The binder covers a mostly helical patch on an archaeal S-adenosylmethionine decarboxylase proenzyme, where nonpolar side chains lie among charged ones. It is a helical minibinder of 74 residues.

Target sequence: MAKIAGTQILQKQVPRIVGKHVYGNMYELDERYIANLDYLTKLVVDSAKIGNMHIVELVTKKFSPYNGVEGGVSVIALIEESHIALHTWPESSYATLDIYSCGEASNPEVAFRYIISKIKPKRYKMFNADRSNI

Starting binder: GNLSDSELFEMFVALDYQLDDARAAGKTAGEVDAMKKKHVAEMEVEAAGRKKQEKLLATFDEIWTDMIREYAAQ

Backbone model:
């Protein structure tokens, strides 16, 4: 670290990005709970609060039935410098969840586990990836 | 306590489930609110001195308060 007065340049120059990426798959879901757009939207909003993440924008979609089977739901939340994406396939009793946050105070894993607790897959996989620039 | 952060989170989730069950069983909004206040008081003891857990409890309390307000309006 340069310490001479005047035109001193500090060594830590780039903003820190503390990227936490928690994502996974949920299996053997009760299709009744993964086809309701309003319920799943509220669930994503609450999970963001629990994970200390602040939603900026929501994009949601309830898809049309396919071969007589109720269509899935997508809830995509833009959160400050990050996102939450939940996608469901009632026809396969399946869902994917992706939570990425650049906030040091955020907790994507807690948000993921909260969603698990509410829609109760019989089996799930959860992964963590470090997406930090440090 | 001796509870890990993960174990304490599971307790928050278990109490959340009890409030869901109470609503499904037809308890009044006043009864659910009394249960919520008891849960918060118990968890305040468990979360005391653990800054992240205190904030998490406050967040659950907000979610529960909002839920009870909506439930009372039905």

At the start, the binder's first helix lays F9 against target V110 and Y114, V13 against target S117 and Y17 against target K120, while its D16 and D20 form salt bridges with target K118. From the binder's third helix, L56, T59, F60 and I63 all touch target I50, and the last three also reach target K49, Y114 and D46, respectively.

All structures and outcomes here are computed, and none comes from an experiment. Each design is made from the best one so far, called the parent.

## Design 1: position 59

Once T to V at position 59 is introduced, the binder is predicted to bind more tightly. On the third helix, valine rests against target K49 and I50, just as threonine does. Trading a hydroxyl for a methyl may suit that isoleucine and the lysine's hydrocarbon stem in this parent, but no new contact explains the gain. The mutation is carried forward.

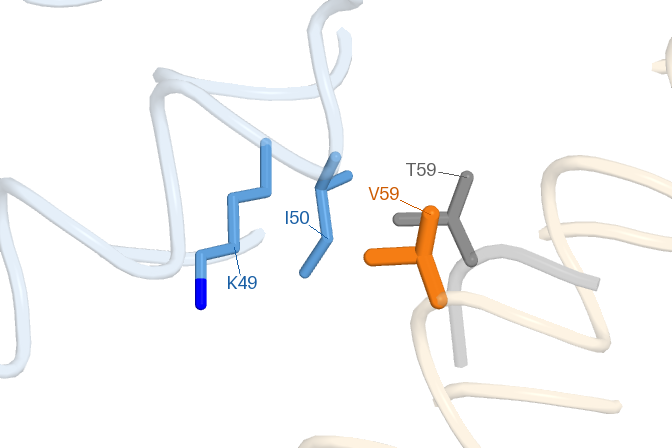
T to V at binder position 59, with the old side chain in gray, the new one in orange and target K49 and I50 in blue. The close-ups each come from a single predicted structure, whose polar contacts are dashed; the description keeps to bonds found in a majority of the models.

## Design 2: positions 15 and 17

Swapping in L to K at position 15 and Y to S at position 17 is expected to strengthen binding. Both lie on the first helix. Position 15 has no lasting contact with the target before or after, and serine gives up the tyrosine's packing against target K120. That packing therefore seems dispensable, though the contacts do not account for the improvement and neither mutation can be credited alone. Both join the parent.

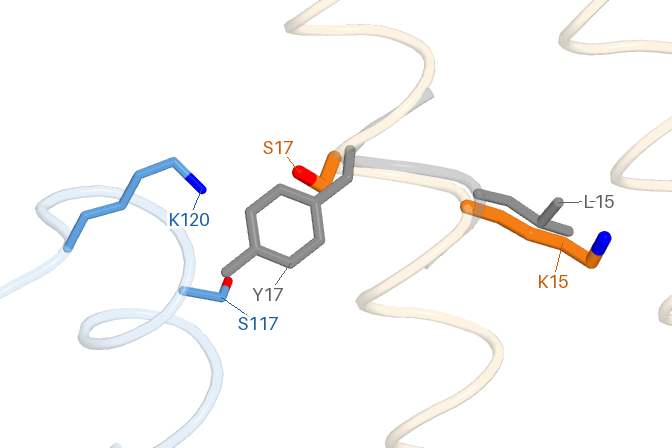
Y to S at binder position 17 and L to K at position 15, with target S117 and K120.

## Design 3: positions 16 and 56

Versus the parent, the design with D to G at position 16 and L to Y at position 56 is predicted to be much the weaker binder. In the parent, D16 pairs with target K118 and L56 leans on target I50, but the new design cannot be placed reliably. Glycine removes the charge and may loosen the helix, while tyrosine may be too bulky for the leucine's place. Either could be responsible, and neither is kept.

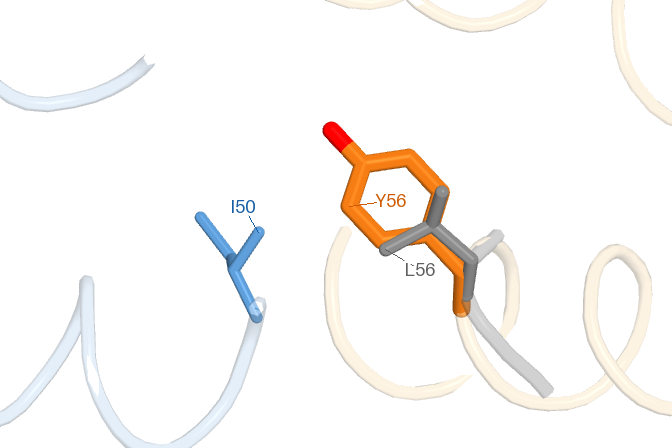
L to Y at binder position 56, laid onto the parent's pose beside target I50.

## Design 4: positions 56 and 63

Once L to V at position 56 and I to R at position 63 are introduced, predicted binding becomes far weaker. Both original residues cover target I50, and binder I63 also meets target D46. Arginine could in principle pair with that aspartate, but no trustworthy complex emerges. Shortening one nonpolar side chain and charging another plausibly spoils the packing around target I50. The parent stands.

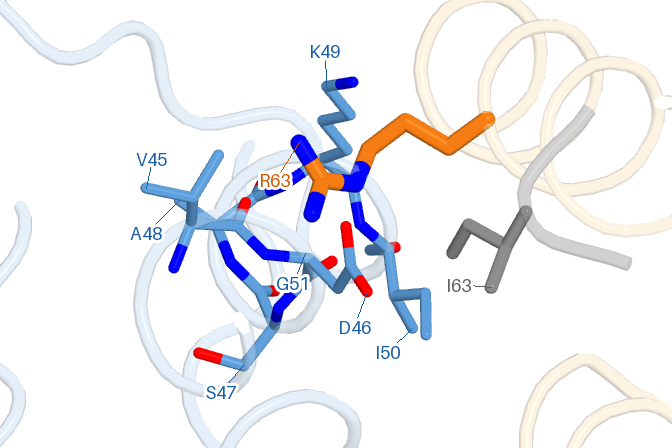
I to R at binder position 63, laid onto the parent's pose, with target V45, D46, S47, A48, K49, I50 and G51.

## Design 5: positions 12 and 51

Swapping in F to L at position 12 and K to P at position 51 leaves a design modelled as a stronger binder. Position 12 is on the first helix and position 51 on the third, and neither holds a steady contact with the target in either design. An indirect effect on how the helices sit is possible, but the contacts offer no explanation. This design becomes the parent.

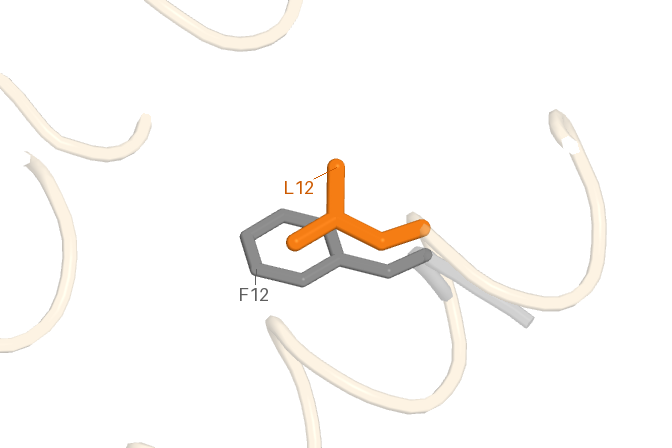
F to L at binder position 12, with no target residue near enough to draw.

## Design 6: positions 8 and 37

Versus the parent, the design with L to F at position 8 and K to R at position 37 is predicted to bind about equally well. These residues, on the first and second helices, stay clear of regular contact with the target. Each mutation also preserves its side chain's general character, which fits the lack of effect. Neither is carried forward.

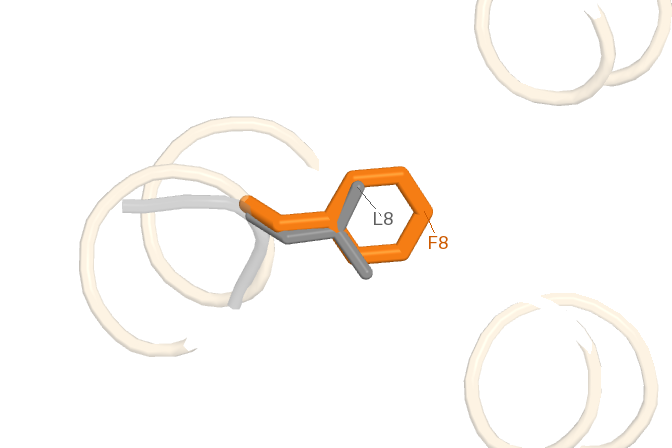
L to F at binder position 8, with no target residue close enough to show.

## Design 7: position 56

Once L to Q at position 56 is introduced, the binder is expected to bind far more weakly. Leucine lies against target I50, whereas the glutamine design has no dependable placement. The two side chains are broadly similar in size, so the likely problem is a polar amide facing a hydrocarbon surface. This single mutation suggests that binder L56 matters in its own right, and the leucine stays.

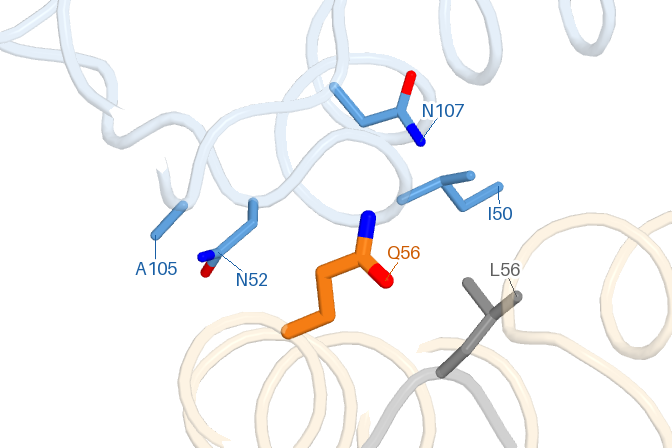
L to Q at binder position 56, laid onto the parent's pose, with target I50, N52, A105 and N107.

## Design 8: position 9

Swapping in F to R at position 9 is predicted to leave a much weaker binder. In the parent, this first-helix ring nestles against target V110, R113 and Y114. With arginine, the binding arrangement is uncertain. The mutation removes a broad nonpolar face and would bring a positive charge near target R113, both probably unfavorable. The parent is unchanged.

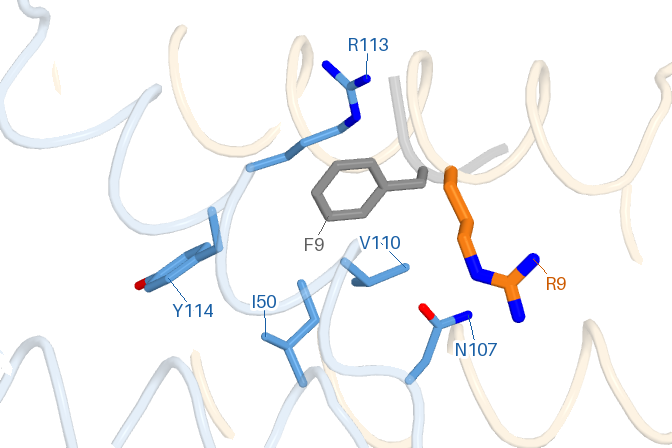
F to R at binder position 9, with target I50, N107, V110, R113 and Y114.

## Design 9: positions 59 and 63

Versus the parent, the design with V to M at position 59 and I to M at position 63 is computed to bind far more weakly. Binder M59 still touches target I50 but trades target K49 for N52. Binder M63 keeps target D46 and I50 and adds Y114. Elsewhere, binder V13 gains contact with target S117, and binder D16 gains a hydrogen bond to target Y114.

Against these gains, binder F9 loses target V110, binder L56 loses target I50, and the parent's hydrogen bond from K55 to target N52 disappears. The longer methionines may shift the binder, making new contacts at the expense of more useful ones. Both mutations are dropped.

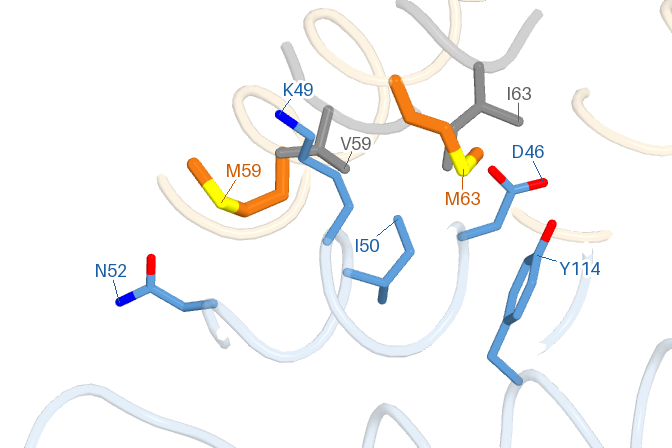
I to M at binder position 63 and V to M at position 59, with target D46, K49, I50, N52 and Y114.

## Design 10: position 16

Once D to V at position 16 is introduced, modelled binding weakens sharply. Aspartate forms a salt bridge with target K118, which valine cannot do, and the new complex is too uncertain to read contacts from. Binder D20 is still present, so one acid for this lysine appears insufficient. The parent keeps D16.

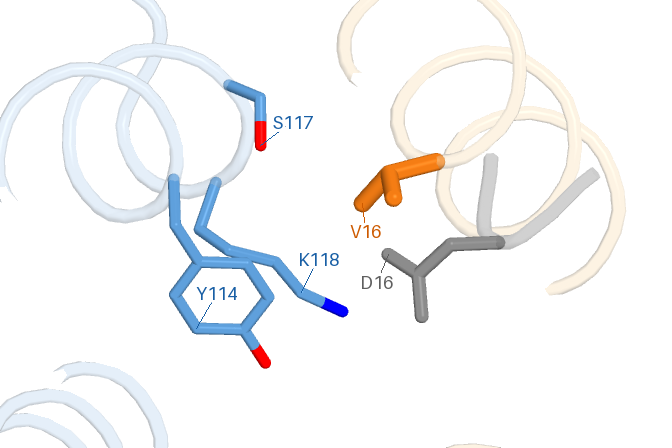
D to V at binder position 16, with target Y114, S117 and K118.

## Design 11: position 9

Swapping in F to V at position 9 is expected to weaken binding. Valine retains the contact with target V110 but no longer reaches target R113 or Y114, and the parent's salt bridge from E62 to target K49 is also lost. The setback is smaller than with arginine, suggesting that nonpolar character does part of the job and the ring's reach does the rest. Phenylalanine stays.

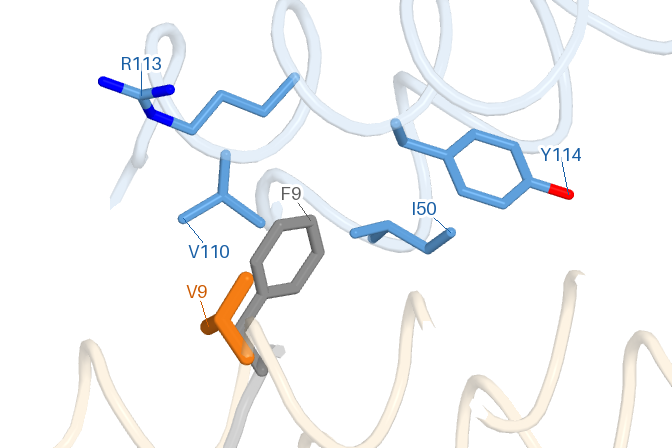
F to V at binder position 9, with target I50, V110, R113 and Y114.

## Design 12: positions 33 and 59

Versus the parent, the design with D to L at position 33 and V to T at position 59 is predicted to be about as good a binder. Position 33, on the second helix, has no consistent target contact either way, and threonine meets target K49 and I50 as valine does. Undoing the first design's mutation thus carries no clear cost here. Valine's advantage may depend on the surrounding sequence, or binder L33 may offset its loss. The parent remains.

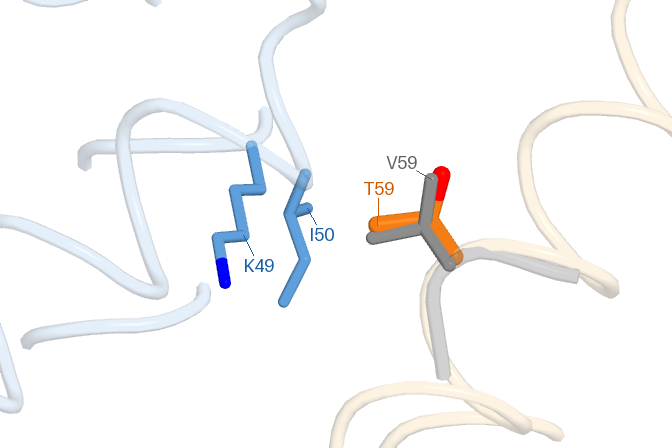
V to T at binder position 59, with target K49 and I50.

## Design 13: positions 9 and 60

Once F to R at position 9 and F to H at position 60 are introduced, predicted binding is far weaker. Both phenylalanines touch target Y114 in the parent, with F9 also meeting target V110 and R113, and F60 meeting target I50. Their more polar replacements yield no convincing complex. Since the arginine alone already causes a large loss, the histidine's effect cannot be judged. Neither is kept.

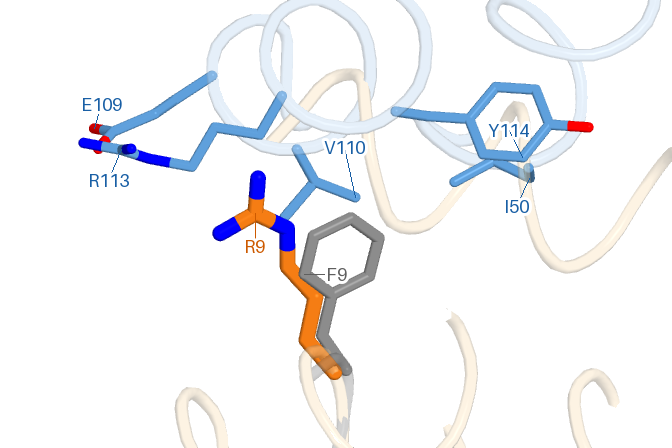
F to R at binder position 9, laid onto the parent's pose, with target I50, E109, V110, R113 and Y114.

## Design 14: positions 62 and 63

Swapping in E to I at position 62 and I to V at position 63 leaves a design computed to bind much more weakly. In the parent, E62 pairs with target K49 and I63 sits against target D46 and I50. The new design's position on the target is unresolved. Losing the charge pair, trimming the packing by one carbon, or both could explain the drop, and the parent is retained.

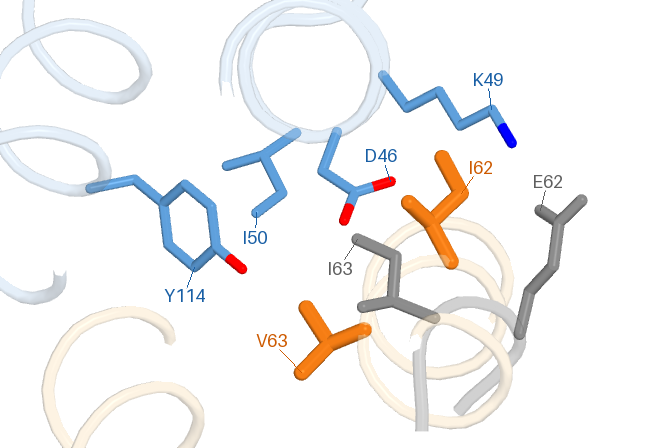
I to V at binder position 63 and E to I at position 62, laid onto the parent's pose, with target D46, K49, I50 and Y114.

## Design 15: position 16

Versus the parent, the design with D to H at position 16 is predicted to be by far the weaker binder. Histidine rests on target Y114 and replaces the salt bridge to target K118 with a hydrogen bond. On the third helix, binder L56 loses target I50 and binder E62 loses its bridge to target K49. Together with the valine result, this suggests that position 16 needs a negative charge. The mutation is discarded.

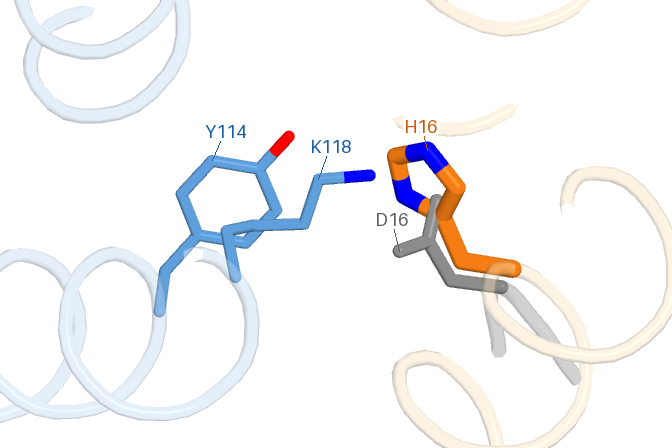
D to H at binder position 16, with target Y114 and K118.

## Design 16: positions 17 and 59

Once S to R at position 17 and V to A at position 59 are introduced, predicted binding is neither clearly tighter nor weaker. Serine only grazes target K120, and arginine finds no regular partner. Alanine still touches target K49 and I50. That lysine gains packing from binder E62 and a salt bridge from binder D66, while binder K55 loses its hydrogen bond to target N52. These changes may roughly cancel, and the parent stays.

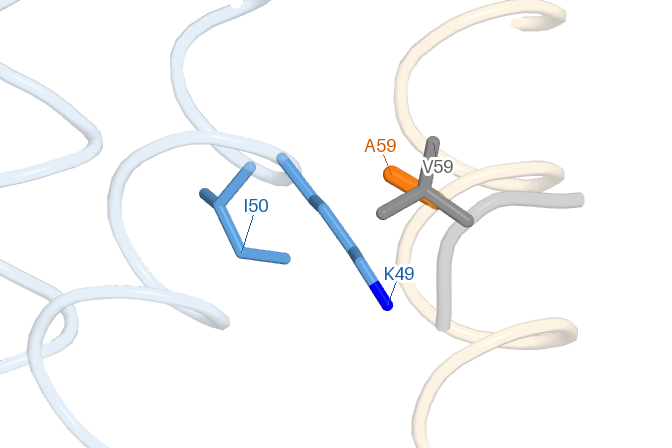
V to A at binder position 59, with target K49 and I50.

## The final design and what the target favors

The best design overall is design 5, which is predicted to bind far better than the start and has a confidently modelled interface. It carries F to L at position 12, L to K at position 15, Y to S at position 17, K to P at position 51 and T to V at position 59.

Final binder: GNLSDSELFEMLVAKDSQLDDARAAGKTAGEVDAMKKKHVAEMEVEAAGRPKQEKLLAVFDEIWTDMIREYAAQ

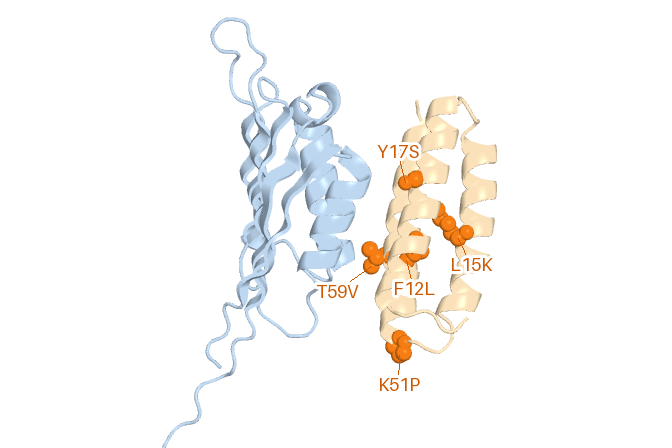
The whole final complex, with the target in pale blue, the binder in pale orange and side chains that differ from the start as orange spheres.

The predictions favor a nonpolar core, with binder L56, F60 and I63 around target I50 and the ring of binder F9 across target V110, R113 and Y114. Single mutations support F9 and L56, whereas F60 and I63 change only alongside other residues. Binder position 59 is more forgiving: valine is a sound choice, and designs with threonine or alanine can fare similarly.

Around that core, the predictions favor acids facing the target's lysines. Binder D16, paired with target K118, has the clearest support. Binder D20 shares that lysine, binder E62 pairs with target K49, and binder K55 hydrogen bonds to target N52, though none of these three is tested alone.

The changes predicted to hurt, and so best avoided, are removing the acid at binder position 16, putting a positive or small side chain at 9, and making 56 polar. Lengthening 59 and 63 together is also disfavored, even though it creates new contacts.